User: The target is an LCCL domain-containing protein from Orbiliaceae: MSAPSDMTVANITGKYAMNSKGCKNTDEILKGQGIGWGKRTALSVAPVTITITQTKPADGSAEVLQVESVALKVISSSETIILDGETRKSVHPLWGNITLSAKKIKIADISAETLKEGPWLGEEVIEVIAENETDVKSAKWTAVQIWGFQTINGEHRYFRRVRLTHSGEPIDGHMLYDYSPIDA

The starting design is a 71-residue minibinder: DNPDEKYMMIADTKENKAYLYRVDEGGNRTFLSVIDGNDPDYLAKVHAVRDKYKGMEFWLKKEDGTSYQLN

This is the structural model for those sequences.
């Protein structure tokens, strides 16, 4: 389902249901992040919904994303993401101890060609960088994600591209989402 | 095209295998195939089965033997 044709990363408030047929390499990325077979199998068939509220604080500080993620009967998370580029530690129910940074960037500033593929709509995208903390037996990984909108099959769609760097060769994937308004 | 035929996949986490069954109106299961969880193409094969059998039930069987439906 299309997002409104004028929607950009200026405001991504909405509900986003993952369209698994429009995704690529999501299992390979989870495997590279050390996620076990049982969770990957469950995640591959569970309905996944992400609810995002984007706000700008009254004090003029950086915009904030409140992200509620649910993989039905498997996992849920609630994250506050500040779009200021600062690296912060968090504990994620799926990935454990991680660091995360996020900011808006111009499309020209996307670092990898596979992340640029598109075209991305609008002037900016959201860059999200997550790393696991290395105190765990798991191999180190870094996930760079680009969040924004693309035209997919003639429709204005919320879309994410991911590049995972880990002990093996980098893995590129993407996720397609179906939009609905928050109060729907 | 047969409304009395239902399909079920059970992902067994102890064996790391996914079993596909046809289920009749009496709940009797007929084994159809198994997908090895260690197969490099495991997930592509699971998705192919999902796409072939619309409305399929997906179940996760935990190591303690209990199961729950994912969809």
């Amino acid at each position: 389902m299309s997002a409104p044709s004028d929607m950009t990363v200026a405001n991504i408030t909405g509900k986003y249901a993952m369209n698994s047929k429009g995704c690529k390499n999501t299992d390979e990325i989870l495997k590279g992040q050390g996620i076990g077979w049982g969770k990957r199998t469950a995640l591959s068939v569970a309905p996944v919904t992400i609810t995002i509220t984007q706000t700008k604080p009254a004090d003029g500080s950086a915009e904030v994303l409140q992200v509620e993620s649910v993989a039905l009967k498997v996992i849920s998370s609630s994250e506050t993401i500040i779009l200021d580029g600062e690296t912060r530690k968090s504990v994620h129910p799926l990935w454990g101890n991680i660091t995360l940074s996020a900011k808006k960037i111009k499309i020209a500033d996307i670092s990898a060609e596979t992340l640029k593929e598109g075209p991305w709509l609008g002037e900016e995208v959201i860059e999200v960088i997550a790393e696991n903390e290395t105190d765990v037996k798991s191999a180190k990984w870094t996930a760079v994600q680009i969040w924004g909108f693309q035209t997919i099959n003639g429709e204005h769609r919320y879309f994410r591209r991911v590049r995972l760097t880990h002990s093996g060769e980098p893995i590129d994937g993407h996720m397609l989402y179906d939009y609905s308004p928050i109060d729907a | 095209d047969n409304p009395d035929e239902k399909y079920m996949m059970i992902a067994d986490t102890k064996e790391n295998k996914a079993y596909l069954y046809r289920v009749d109106e009496g709940g009797n299961r007929t084994f159809l195939s198994v997908i090895d969880g260690n197969d490099p193409d495991y997930l592509a094969k699971v998705h192919a089965v999902r796409d072939k059998y619309k409305g399929m039930e997906f179940w996760l069987k935990k190591e303690d033997g209990t199961s729950y439906q994912l969809n």

How does it sit?

Model: All structures and outcomes here come from computational prediction, not measurement. The binder's Ala11, Thr13, Asn16 and Tyr42 gather around Trp37, in a helical stretch of the target. Binder Leu43 rests against target Asp27 and Ser44, while binder Phe58 and Leu70 cover target Val45.

User: Binder Asn16, on strand 2, lies against target Trp37. Is predicted binding lower or higher after Asn16Lys?

Model: Much higher, making this candidate the current lead. Lysine still meets Trp37, while binder Tyr42 gains contact with target Thr41 and binder Asn71 a backbone hydrogen bond to target Lys73. A long, positively charged side chain may suit the aromatic ring.

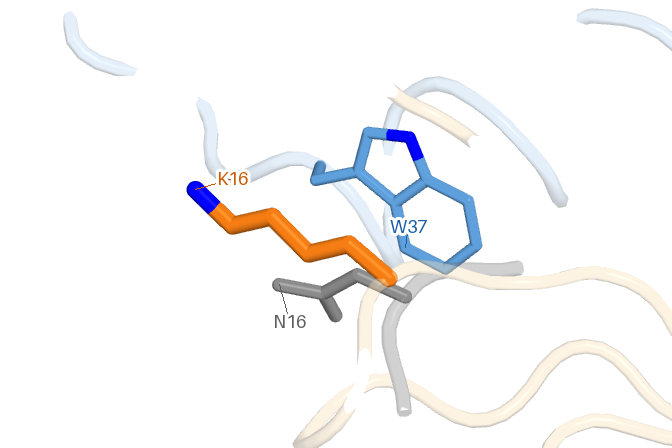
Asn16Lys beside target Trp37, with the old side chain gray, the new one orange and target residues blue. Each close-up shows one of several predicted models, with close polar atoms joined by dashes; some don't hold up in repeat predictions, and the text doesn't count them.

User: Binder Val46, on helix 1, grazes target Val45, and Lys62, on strand 4, has no lasting contact. Do Val46Ile and Lys62Glu make the binder stick better?

Model: Yes, predicted binding improves, and both carry forward. Ile46 brushes target Thr41 and Val45, while Glu62 has no steady partner. Isoleucine may fill space better, but neither substitution is tested alone.

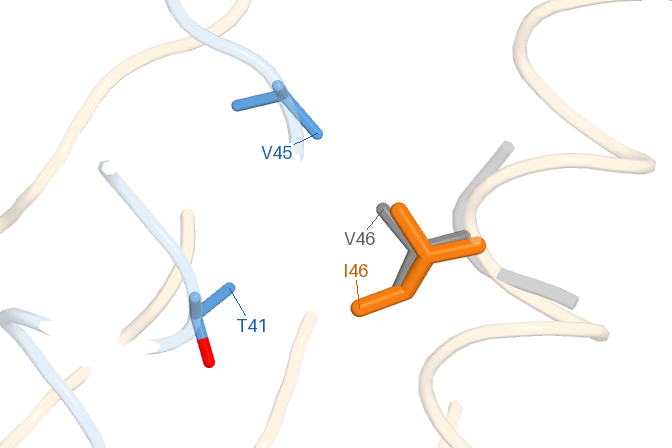
Val46Ile beside target Thr41 and Val45.

User: Binder Thr13 and Leu60 rest on target Gly38, and binder Lys17 skims target Trp37. Do Thr13Ile, Lys17Ala and Leu60Gln strengthen binding?

Model: No, modelled binding gets far weaker, so the lead stands. Gln60 hydrogen-bonds to the Gly38 backbone, and Ile13 reaches Trp37, which binder Ala11 loses. Burying a polar group at position 60 may be costly.

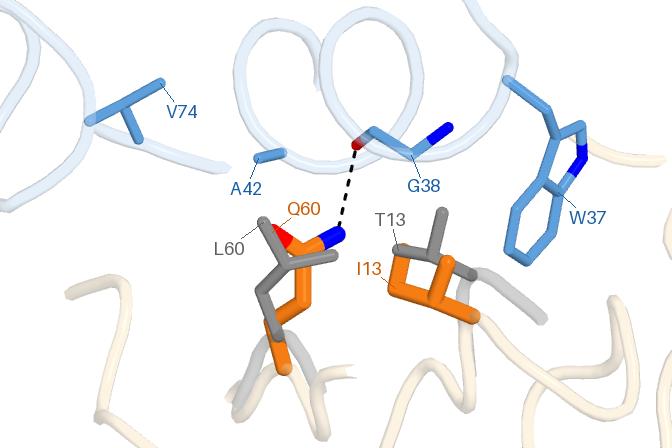
Leu60Gln and Thr13Ile near target Trp37, Gly38, Ala42 and Val74.

User: Binder Asp12 grazes target Trp37, Lys16 lies against it, and the binder's loop residue Leu70 covers target Ala42. Is complex formation favoured by Asp12Ser, Lys16Leu and Leu70Gln?

Model: It is predicted to be strongly disfavoured, and none is kept. Leu16 retains Trp37, while Gln70 shifts to target Ala46 and Leu72. Losing lysine's charge or placing an amide among nonpolar residues could be responsible.

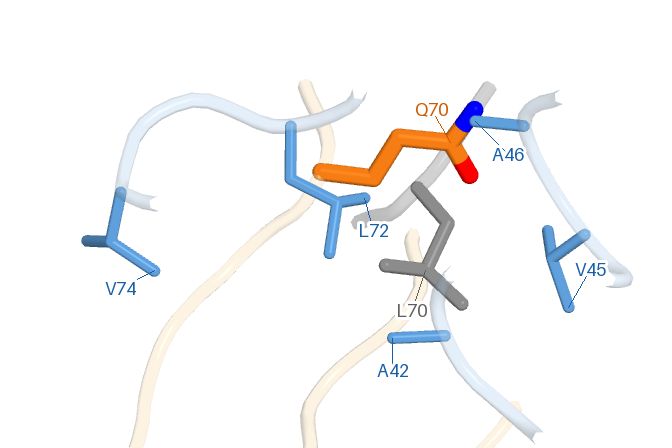
Leu70Gln among target Ala42, Val45, Ala46, Leu72 and Val74.

User: Binder Ala11, on strand 1, contacts target Trp37, which binder Asp12 and Gly37 only brush. Should Ala11Leu, Asp12Gln and Gly37Met enhance or reduce affinity?

Model: They are expected to reduce it sharply, and are dropped. Leu11 spans target Trp37, Thr41 and Ala42. Binder Met37 settles against the tryptophan while Lys16 loses it, suggesting competition for the ring.

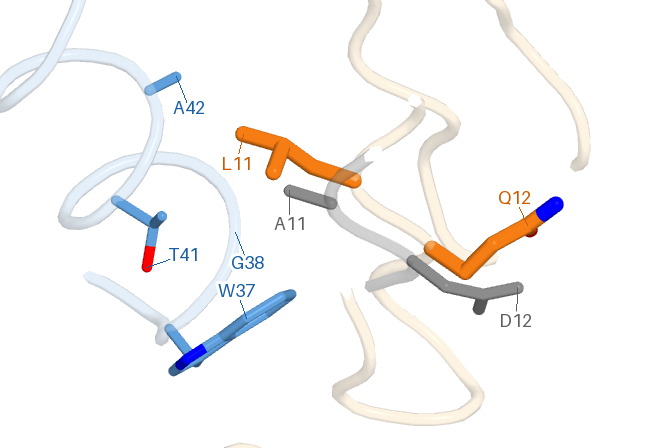
Ala11Leu and Asp12Gln near target Trp37, Gly38, Thr41 and Ala42.

User: Binder Leu43, on helix 1, touches target Asp27 and Ser44. Is predicted binding lower or higher after Leu43Asn?

Model: Lower, so leucine stays. Asparagine hydrogen-bonds to Asp27 but gives up Ser44, and binder Tyr42 loses its own bond to Asp27. The new bond apparently cannot replace leucine's nonpolar packing.

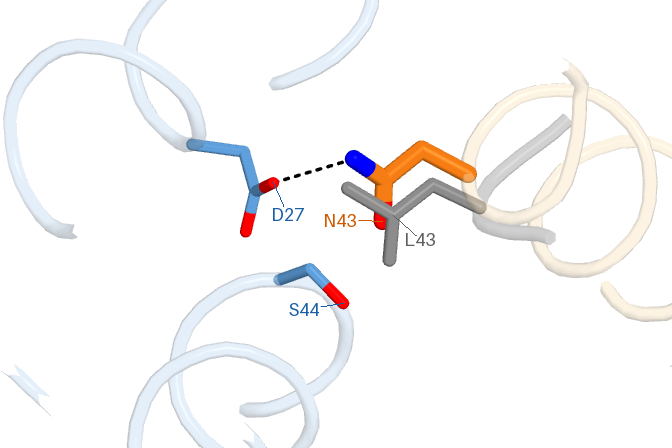
Leu43Asn beside target Asp27 and Ser44.

User: Binder Ala11, Leu60 and Leu70 meet target Trp37, Gly38 and Ala42, respectively. Do Ala11Phe, Leu60Val and Leu70Ile make it stick better?

Model: No, predicted binding stays roughly where it was, and the lead is unchanged. Phe11 trades Trp37 for target Gly38, Thr41, Ala42 and Val45. Val60 keeps Gly38, and Ile70 adds target Leu72 and a backbone bond with Lys73. These sites seem to tolerate some nonpolar exchanges.

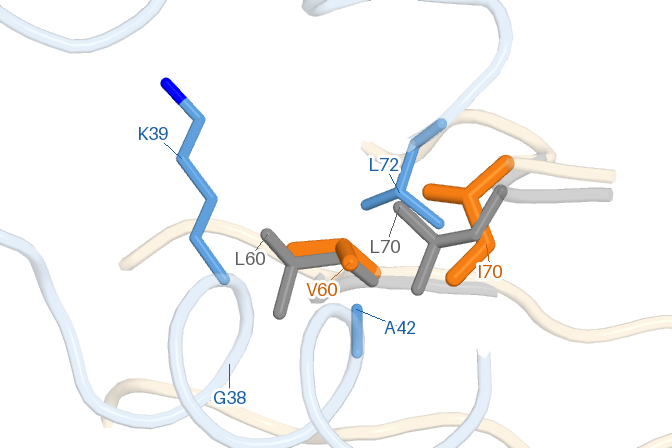
Leu70Ile and Leu60Val near target Gly38, Lys39, Ala42 and Leu72, with the old binder overlaid on the new pose.

User: Binder Gly37 skims target Trp37, Arg50 skims target Ser20 and Ser44, and Leu70 covers target Ala42. Do Gly37Trp, Arg50Glu and Leu70Trp strengthen binding?

Model: No, predicted binding gets far weaker, and the candidate is set aside. Its placement is too uncertain to describe contacts. Two bulky rings or the charge reversal might disrupt the fit.

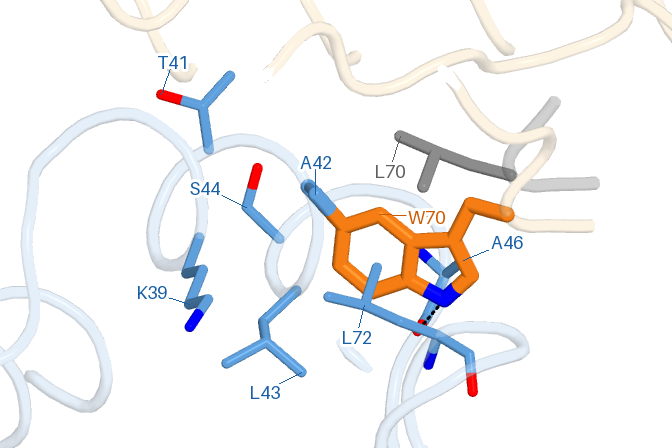
Leu70Trp near target Lys39, Thr41, Ala42, Ala46 and Leu72.

User: Binder Ala11 and Tyr42 both contact target Trp37, and the tyrosine hydrogen-bonds to target Asp27. Is complex formation favoured by Ala11Ile and Tyr42Asn?

Model: It is favoured in the prediction, and this becomes the current lead. Ile11 covers target Trp37, Gly38 and Thr41, and Asn42 hydrogen-bonds to Trp37. Binder His47 also bonds to target Ser44. A snugger fit along the helix is plausible, though the credit cannot be divided.

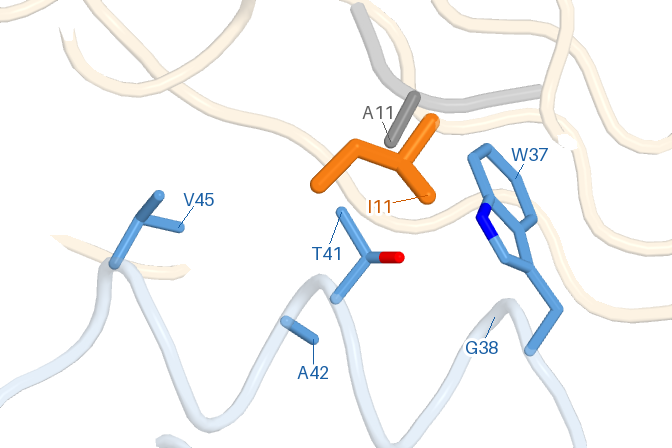
Ala11Ile against target Trp37, Gly38, Thr41, Ala42 and Val45.

User: Binder Ile11 now covers that patch, and Glu62 grazes target Lys39. Should Ile11Arg and Glu62Asp enhance or reduce affinity?

Model: A large reduction is expected, so neither is kept. No reliable arrangement emerges. Arginine's charge may be hard to bury against the target helix.

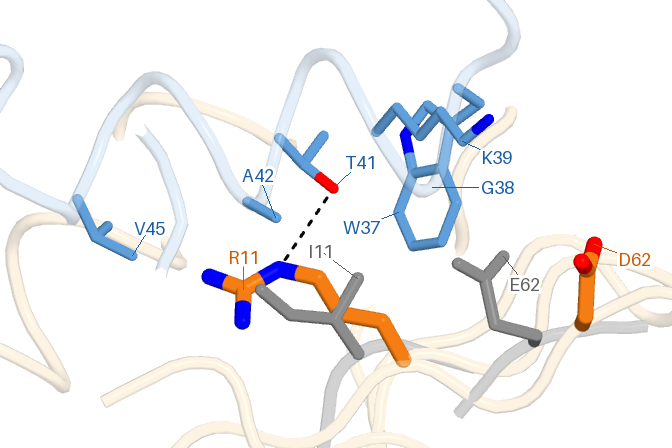
Ile11Arg and Glu62Asp near target Trp37, Gly38, Lys39 and Thr41.

User: Binder Ala18 brushes target Trp37, which Ile11 presses against. Is predicted binding lower or higher after Ile11Lys and Ala18Ser?

Model: Far lower, and the lead holds. There are no dependable contacts to explain it, but charge at position 11 is again a suspect.

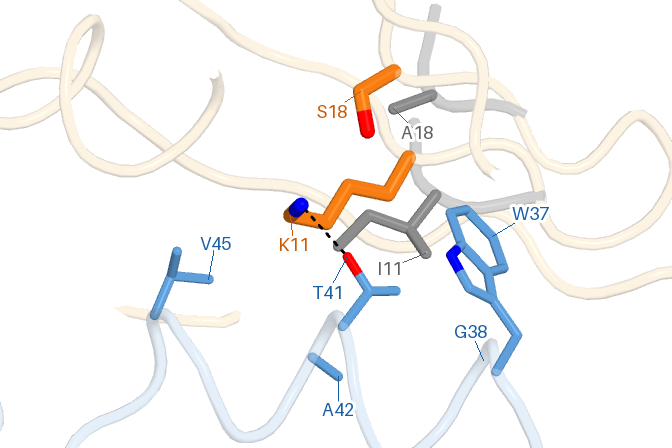
Ile11Lys and Ala18Ser near target Trp37, Gly38 and Thr41.

User: Binder Asn42 hydrogen-bonds to target Trp37. Does Asn42His make it stick better?

Model: No, modelled binding is about the same, so asparagine stays. Histidine keeps the bond and adds packing against Trp37, while binder Ile11 loses target Gly38. Either polar side chain seems adequate.

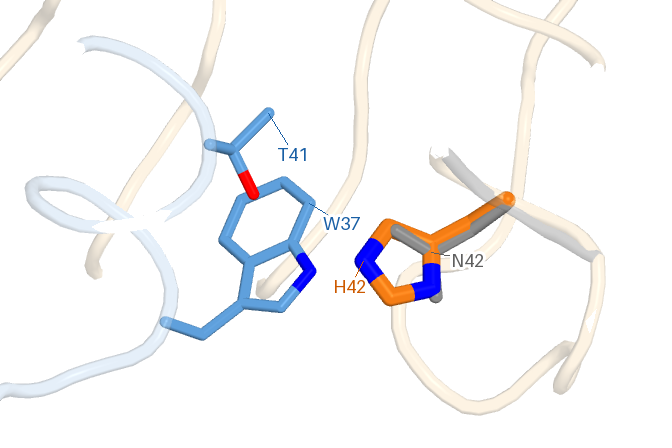
Asn42His beside target Trp37 and Thr41.

User: Binder Ile11 sits against target Trp37, which binder Lys17 and Gly37 only skim. Do Ile11Gln, Lys17Ile and Gly37Phe strengthen binding?

Model: No, computed binding gets much weaker, and all are dropped. The binder has no trustworthy placement. Polarity at its position 11 or bulk at 37 could each contribute.

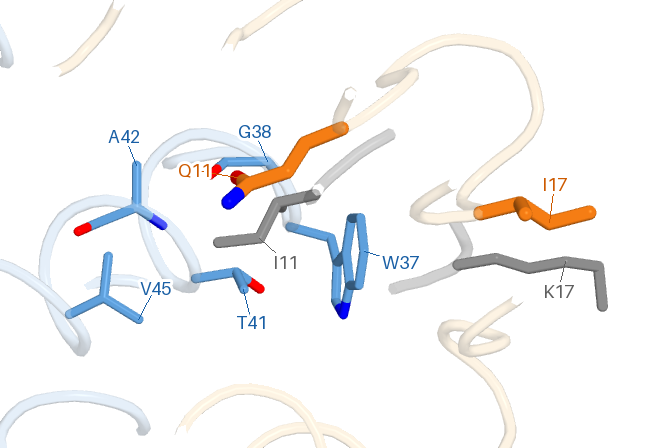
Ile11Gln and Lys17Ile near target Trp37, Gly38 and Thr41.

User: Binder Thr13 meets target Gly38, Lys17 grazes target Trp37, and Leu70 contacts target Ala42 and Leu72. Is complex formation favoured by Thr13Ala, Lys17His and Leu70Val?

Model: It is predicted to be favoured, giving a new lead. Val70 adds target Ala46, while Ala13 and His17 only brush Gly38 and Trp37, respectively. Compact valine may fit its nonpolar patch better, though its effect is not isolated.

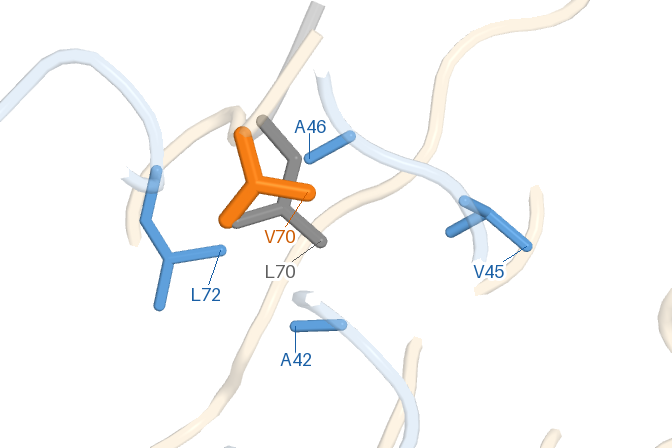
Leu70Val among target Ala42, Val45, Ala46 and Leu72.

User: Binder Lys16 lies against target Trp37, and Ile46 lightly touches target Trp37, Thr41 and Val45. Should Lys16Gly and Ile46Ala enhance or reduce affinity?

Model: They are expected to reduce it, and are not kept. Gly16 scarcely reaches Trp37, and Ala46 brushes only Val45. Trimming both probably removes useful cover from the target helix.

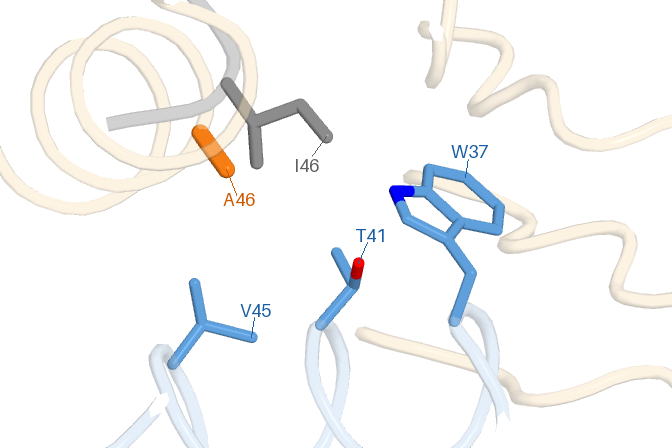
Ile46Ala near target Trp37, Thr41 and Val45.

User: Which candidate is best overall?

Model: The one carrying Ala11Ile, Thr13Ala, Asn16Lys, Lys17His, Tyr42Asn, Val46Ile, Lys62Glu and Leu70Val: DNPDEKYMMIIDAKEKHAYLYRVDEGGNRTFLSVIDGNDPDNLAKIHAVRDKYKGMEFWLKEEDGTSYQVN

It is predicted to bind far better than the start, with a confidently modelled interface.

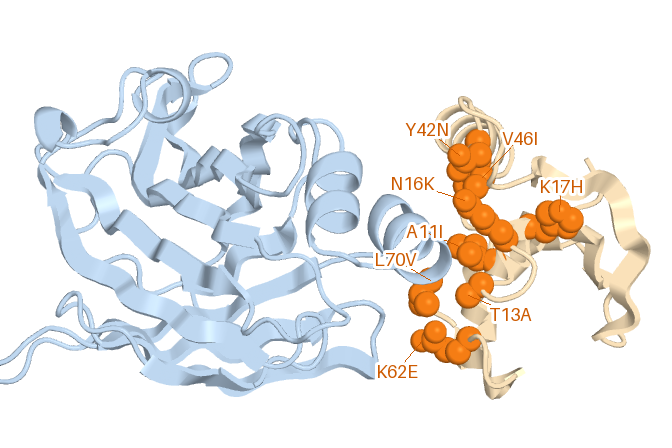
The final complex, with the target pale blue, the binder pale orange and side chains that differ from the start as orange spheres.

User: What does this target want from a binder?

Model: The predictions favour close coverage of the target's helical stretch from Trp37 to Val45. Around the tryptophan, that means a nonpolar side chain such as isoleucine at binder position 11, lysine at 16, and hydrogen-bonding asparagine or histidine at 42. They also favour leucine at binder position 43 and moderately sized nonpolar residues at 46, 60 and 70. In the best candidate, binder Phe58 covers target Val45, His47 bonds to target Ser44, and Glu62 forms a salt bridge with target Lys39.

On the binder, the predictions argue against asparagine at 43, charged or polar residues at 11, glutamine at 60 or 70, giving up Lys16, and bulk in place of Gly37. All but the first come from combined substitutions, so those cautions are less certain.